The target is a YybH family protein from Micrococcales.

Target sequence: MASRQRRREIKEHTPAARALADLIGATNTHDFDMVSPLLAPDVVYHFTDETVRGRAAAREYFERTWHTVRDEEYGIEDVEWLVSSEATAVASYRFVWRGIIDGLPRSGSGRATNVFVRAAENRWLLAHEHLSPEPGAT

Starting nanobody binder, numbered sequentially along the chain: EVQLVESGGGLVQPGGSLRLSCAASDYTDDISLEGWYRQAPGKGREFVAAIGSSDYTNYADSVKGRFTISRDNSKNTVYLQMNSLRAEDTAVYYCAAPGSVDSGLAYWGQGTQVTVSS

A model of the two together, with the target as the first chain:
Amino acid sequence: MASRQRRREIKEHTPAARALADLIGATNTHDFDMVSPLLAPDVVYHFTDETVRGRAAAREYFERTWHTVRDEEYGIEDVEWLVSSEATAVASYRFVWRGIIDGLPRSGSGRATNVFVRAAENRWLLAHEHLSPEPGAT
Amino acid sequence: EVQLVESGGGLVQPGGSLRLSCAASDYTDDISLEGWYRQAPGKGREFVAAIGSSDYTNYADSVKGRFTISRDNSKNTVYLQMNSLRAEDTAVYYCAAPGSVDSGLAYWGQGTQVTVSS
């Protein structure tokens, strides 16, 4: 009960917070056509294992990851908005994931920074995501 | 049990219009994204349109300018208004939403048939 109400309140606070919620939900569809409209055309991802630029490269990375990590669930915790302006918003959070790799349960977590920008028609798009490992992880 | 129920399909002549509805039973306000997909005979399922919690929308190029997706939160319903229909729009239309299930889009309706024929 509280989690459903809390999710609604987060969605209604700022357009960027709604865009982040949509991005997480879209990621869990495992369909890049649901993700693509939430990304800037020139989005830059610094994943822990690879840097990709633009929607086409992002599609290739996401689709490869969903194929490799079966039944992946991706989540975020401890969201902090470091910048919230009329044109730019920056969030910091802990990401967590779980799935099945080569038939075995696997999971991981780390830290993320997202930069959202306001585009035409008041759309808020992910311009940049930077991931780093958990502190002390090897 | 959570279900998505499509309605509004039917037979229509080229150039006609239909409005599809996708109602969620036993859902509250947890659906952040909803999409419409279609599958024509002998083809794979293809993306049609999506609407996010911020009311951001996206459309496949083949339907842009002819179809409009919208949401009525008071009815927990998403609509797909289809105008200027063409024979190539003939398909079973499905609405879908993400969930906690691990197969991607976790909730699918049973589909509603749209047939565009003279």
């Amino acid at each position: 009960m509280a989690s459903r109400q809390r999710r609604r309140e987060i969605k209604e606070h700022t357009p960027a917070a709604r865009a982040l919620a949509d991005l997480i939900g879209a990621t869990n569809t495992h369909d890049f056509d649901m993700v693509s409209p939430l990304l800037a055309p020139d989005v830059v991802y610094h994943f822990t294992d690879e840097t990709v630029r633009g929607r086409a490269a992002a599609r290739e990375y996401f689709e490869r990851t969903w194929h490799t990590v079966r039944d992946e669930e991706y989540g975020i915790e401890d969201v902090e908005w470091l910048v919230s302006s009329e044109a730019t918003a920056v969030a910091s959070y802990r990401f967590v994931w779980r799935g099945i790799i080569d038939g075995l349960p696997r999971s991981g977590s780390g830290r993320a920074t997202n930069v959202f920008v306001r585009a035409a028609e008041n759309r808020w798009l992910l311009a940049h995501e930077h991931l780093s490992p958990e502190p002390g992880a090897t | 049990e959570v279900q998505l129920v499509e309605s509004g399909g039917g037979l229509v002549q080229p150039g006609g219009s239909l409005r599809l509805s996708c109602a969620a039973s036993d859902y509250t306000d947890d659906i952040s994204l909803e999409g419409w997909y279609r599958q024509a005979p002998g083809k794979g399922r293809e993306f049609v349109a999506a609407i996010g919690s911020s009311d951001y929308t996206n459309y496949a190029d083949s339907v842009k300018g002819r179809f409009t997706i919208s949401r009525d939160n008071s009815k927990n319903t998403v609509y797909l208004q289809m105008n200027s229909l063409r024979a190539e729009d003939t398909a079973v239309y499905y609405c879908a939403a993400p969930g906690s299930v691990d197969s991607g889009l976790a909730y699918w309706g049973q589909g509603t048939q749209v047939t565009v024929s003279s």

All structures and binding changes here are computed predictions, not measurements.

Problem: What happens to predicted affinity when the binder's Asp29 to Ser is introduced in CDR1?

Solution: It falls, and the starting design remains the parent. The candidate has no reliable pose. Asp29 makes no steady target contact, so the contacts do not explain the loss.

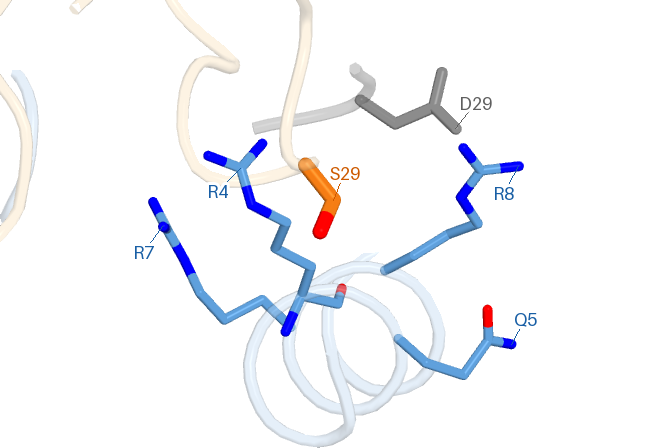
Asp29 to Ser, overlaid on the parent's pose near target Arg4, Arg7 and Arg8, with the old side chain gray, the new orange and target residues blue. Dashes in these pictures mark polar contacts in a single prediction; some don't hold up in repeat predictions, and the text doesn't count them.

Problem: If Gly52 to Lys in CDR2 were the only difference from the parent, would predicted binding stay the same?

Solution: No, it drops sharply. Gly52 only grazes target Asp22, and with lysine the model cannot place the binder confidently. A long, charged side chain may suit this spot poorly despite the nearby acid.

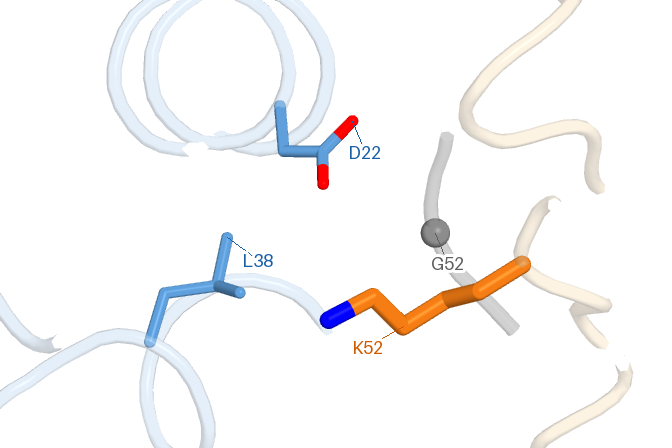
Gly52 to Lys with target Asp22 and Leu38.

Problem: Is Pro98 to Phe in CDR3 likely to hurt the interaction?

Solution: No, it is predicted to help greatly, and this candidate becomes the parent. Proline rests against target Gly25 and Thr29, while phenylalanine also reaches Asn28. Its broad ring probably covers the helix surface left open by the tiny glycine. As the pose shifts, binder Ser53 gains a hydrogen bond to the target's Arg18 backbone, and binder Tyr56 and Asn58 meet target Met34, though Asn58 leaves Pro37.

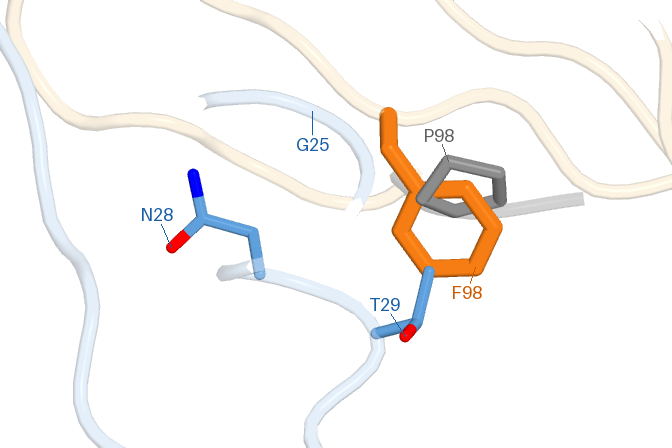
Pro98 to Phe with target Gly25, Asn28 and Thr29.

Problem: Would combining Asp29 to Ile and Ser32 to Lys in CDR1 with Ser103 to Phe in CDR3 give a better binder?

Solution: No, a worse one is predicted. Position 29 loses contact with target Ile10. Lys32 still touches target Ala21 but lacks serine's hydrogen bond to its backbone. Phe103 lies against target Glu73, Val96, Trp97 and Arg98, a region serine only brushes. The pose shifts, and binder Ser100 leaves Ala21. The losses may outweigh the new packing, but no single substitution can be blamed.

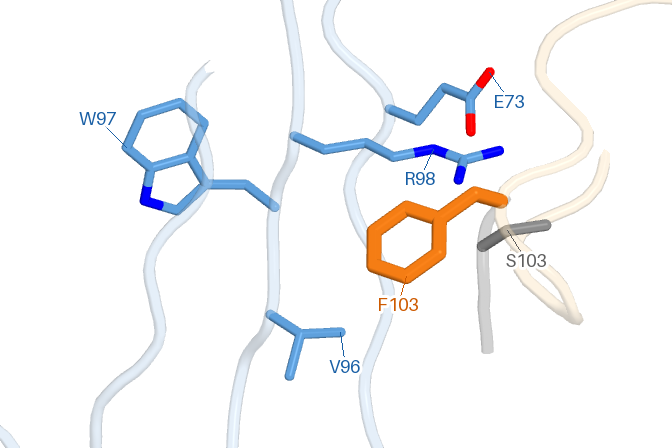
Ser103 to Phe with target Glu73, Val96, Trp97 and Arg98.

Problem: How does predicted affinity respond to Gly52 to His?

Solution: It falls steeply. Glycine's faint contact with target Asp22 gives way to an uncertain pose. As with lysine, a polar side chain may be hard to accommodate here, near the target's hydrophobic Met34 and Leu38.

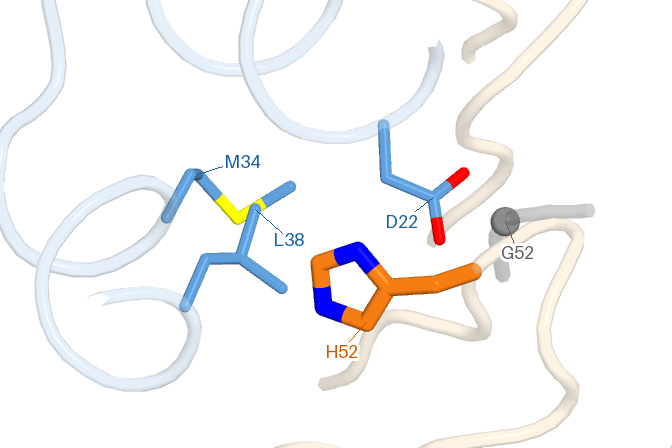
Gly52 to His with target Asp22, Met34 and Leu38.

Problem: With Asp26 to Glu in CDR1 as the only change, would predicted binding stay the same?

Solution: Yes, roughly, so the parent is kept. Aspartate forms a salt bridge with target Arg4, whereas the longer glutamate finds no lasting partner. That bridge seems to contribute little.

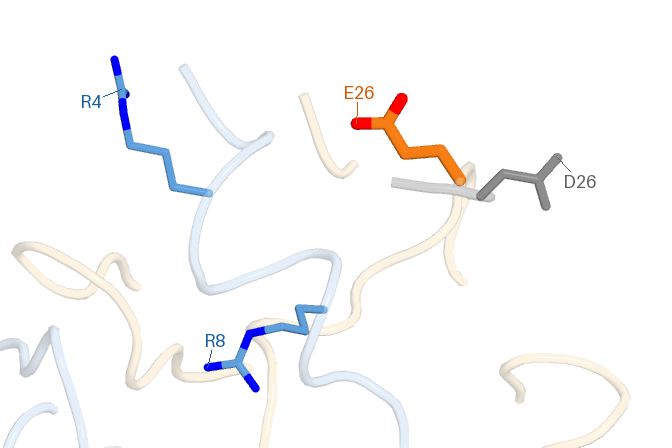
Asp26 to Glu with target Arg4 and Arg8.

Problem: Is Tyr56 to Arg in CDR2 likely to hurt the interaction?

Solution: Yes, the model predicts a large loss. Tyrosine packs against target Met34, Pro37 and Leu38 and hydrogen-bonds to the Met34 backbone. Arginine yields no dependable pose, probably because a flexible, charged chain is a poor replacement for a ring on this hydrophobic patch.

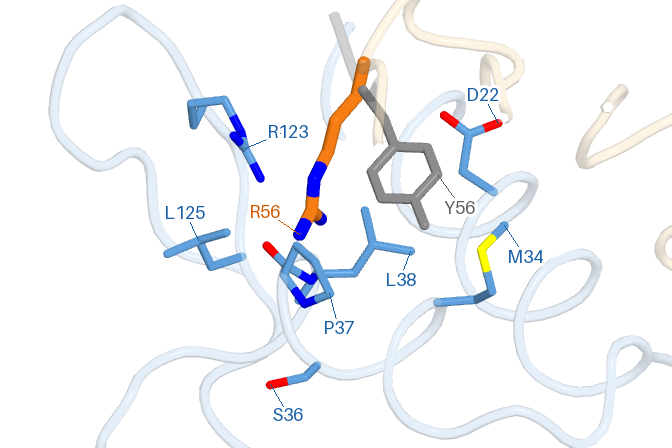
Tyr56 to Arg, overlaid on the parent's pose, with target Met34, Pro37, Leu38 and Arg123.

Problem: Would Asp29 to Glu give a better binder?

Solution: No, a roughly equivalent one is predicted, and the parent stays. Position 29 loses its contact with target Ile10, and binder Leu33 leaves target Met34. Since glutamate is tolerated and serine is not, the negative charge may matter more than any particular contact.

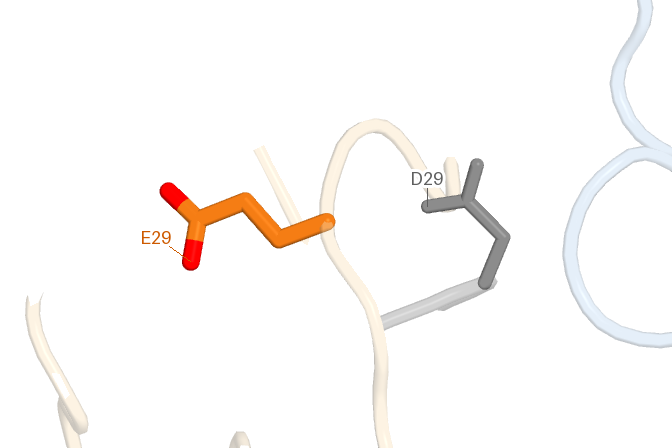
Asp29 to Glu, with the old binder overlaid on the new pose and no target residue near enough to draw.

Problem: What does Ser54 to Arg in CDR2 do to predicted affinity?

Solution: It falls sharply. Serine sits against target Arg18 and hydrogen-bonds to target Asp22 through both backbone and side chain. With arginine, no convincing pose emerges. It probably crowds this arrangement and brings positive charge close to Arg18.

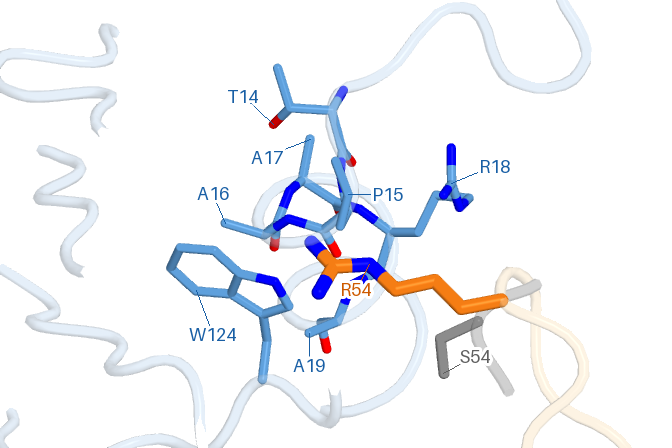
Ser54 to Arg, overlaid on the parent's pose, with target Thr14, Pro15, Arg18 and Trp124.

Problem: If only Leu33 to Asn were introduced in CDR1, would predicted binding hold?

Solution: No, it decreases greatly. Leucine covers target Gly25, Ala26 and Met34, while the asparagine candidate cannot be placed with confidence. This nonpolar surface likely offers an amide too little hydrogen bonding to repay its burial.

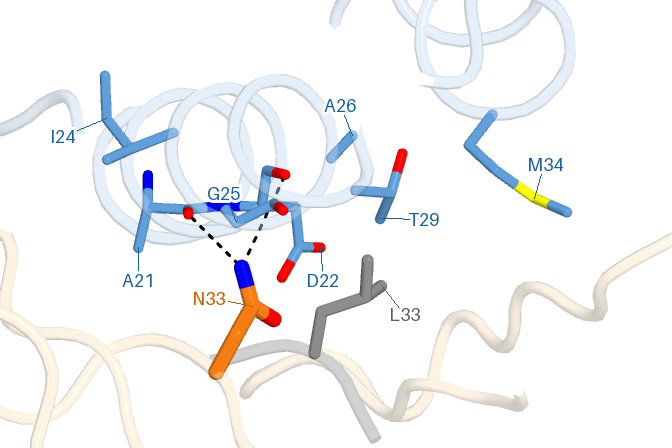
Leu33 to Asn with target Asp22, Gly25, Ala26 and Met34.

Problem: Is Thr28 to Lys in CDR1 likely to hurt the interaction?

Solution: No, predicted binding is about the same, and the parent stays. Neither residue holds a steady target contact, which may explain the tolerance. Binder Ser53 loses its hydrogen bond to the target's Arg18 backbone at little apparent cost.

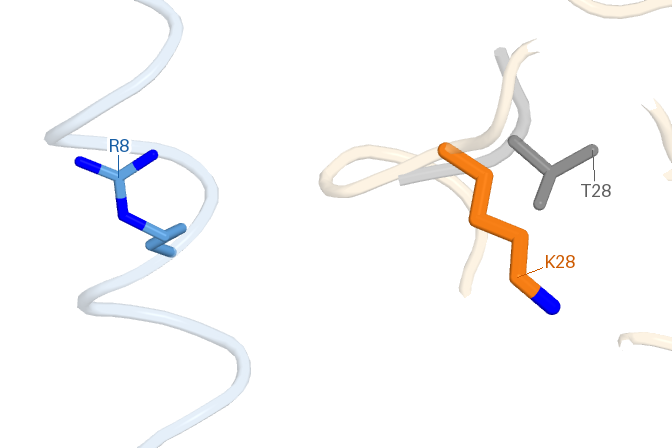
Thr28 to Lys with target Arg8.

Problem: Would Leu105 to Ala in CDR3 give a better binder?

Solution: Yes, a better one is predicted, and it becomes the parent. Leucine only skims target Glu73, yet the smaller alanine packs against both Glu73 and Asn28. The pose shifts: binder Val101 meets target Glu73 and Tyr74, forming a backbone-to-backbone hydrogen bond with the latter, while binder Ser100 leaves target Ala21 and Ile24. Removing bulk may let the loop settle against the target's strand.

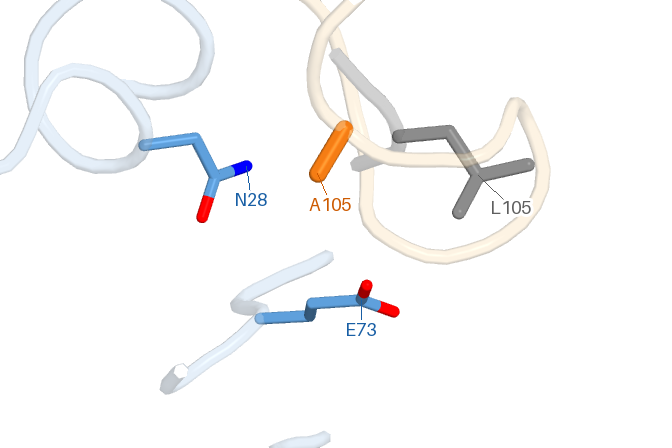
Leu105 to Ala with target Asn28 and Glu73.

Problem: What happens to predicted affinity when Asp29 to Asn, Gly52 to Asn and Phe98 to Leu are introduced together?

Solution: It falls steeply, and no reliable pose remains. In the parent, Asp29 hydrogen-bonds through its backbone to target Lys11, Gly52 grazes target Asp22, and Phe98 covers target Gly25 and Thr29. Losing the charge, adding a polar group at 52 or removing the ring could each contribute, but their effects cannot be separated.

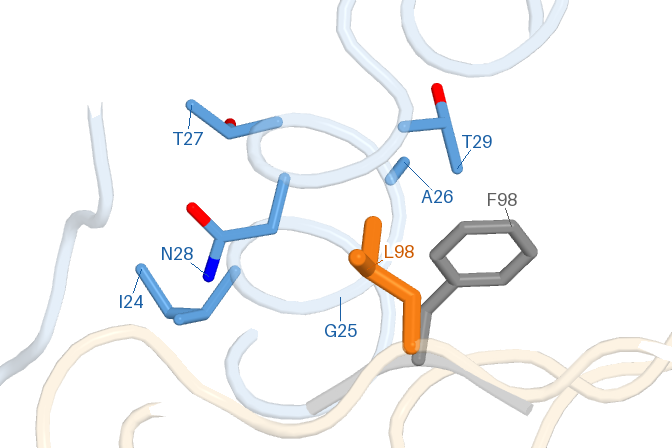
Phe98 to Leu, overlaid on the parent's pose, with target Gly25, Asn28 and Thr29.

Problem: If Asp102 to Val in CDR3 were the only difference, would predicted binding stay the same?

Solution: No, it increases, making this the parent. Aspartate lies near the like-charged target Glu77, whereas valine nestles against target Glu73, Tyr74, Val96 and Arg98. Relieved repulsion and new packing probably both help. Binder Ser100 regains target Ile24 and forms a backbone-to-backbone hydrogen bond with target Ile76. Meanwhile, binder Val101 gives up its Glu73 contact and Tyr74 hydrogen bond, and binder Asp29 its bond to Lys11.

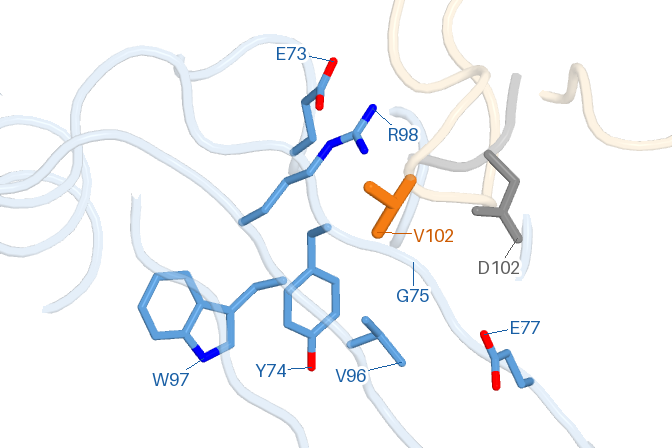
Asp102 to Val with target Glu73, Tyr74, Glu77, Val96 and Arg98.

Problem: Are Leu33 to Ile, Gly52 to Phe and, in CDR3, Val101 to Thr together likely to hurt the interaction?

Solution: No, they are predicted to help, and all are kept. Ile33 retains target Gly25 and Ala26 and adds Asp22. Phe52 packs against target Asp22, Met34 and Leu38, where glycine hardly touches. Thr101, like valine, only brushes the strand around target Tyr74. Binder Tyr56 loses its Leu38 contact and its hydrogen bond to the Met34 backbone. Phe52's fit suggests that polarity, more than size, troubles this position, though no substitution can be credited alone.

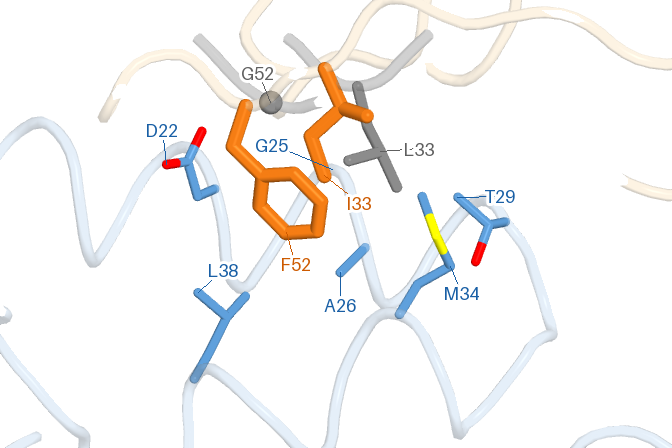
Leu33 to Ile and Gly52 to Phe with target Asp22, Gly25, Ala26, Met34 and Leu38.

This candidate is the best overall, with a confidently modelled interface and far better predicted binding than the start. It carries Leu33 to Ile, Gly52 to Phe, Pro98 to Phe, Val101 to Thr, Asp102 to Val and Leu105 to Ala.

Final sequence: EVQLVESGGGLVQPGGSLRLSCAASDYTDDISIEGWYRQAPGKGREFVAAIFSSDYTNYADSVKGRFTISRDNSKNTVYLQMNSLRAEDTAVYYCAAFGSTVSGAAYWGQGTQVTVSS

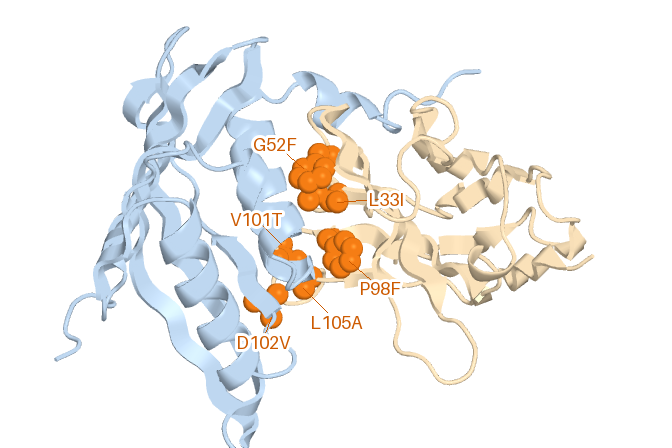
The final complex, with the target pale blue, the binder pale orange and side chains that differ from the start as orange spheres.

The predictions favor nonpolar cover for the target's helices: an aromatic ring at binder position 98 over Gly25, Asn28 and Thr29, an aliphatic side chain at 33 against Gly25 and Ala26, Tyr56 on Pro37, and probably phenylalanine at 52 against Met34 and Leu38. Small hydroxyl side chains at 53 and 54 supply hydrogen bonds to target Asp22. Toward the target's strands, the model prefers valine at 102 and a compact alanine at 105, with the Ser100 backbone pairing with target Ile76.

The predictions argue against lysine or histidine at binder position 52, arginine at 54 or 56, asparagine at 33 and an acid at 102. An acidic residue at 29 seems worth keeping, although its contacts do not show why.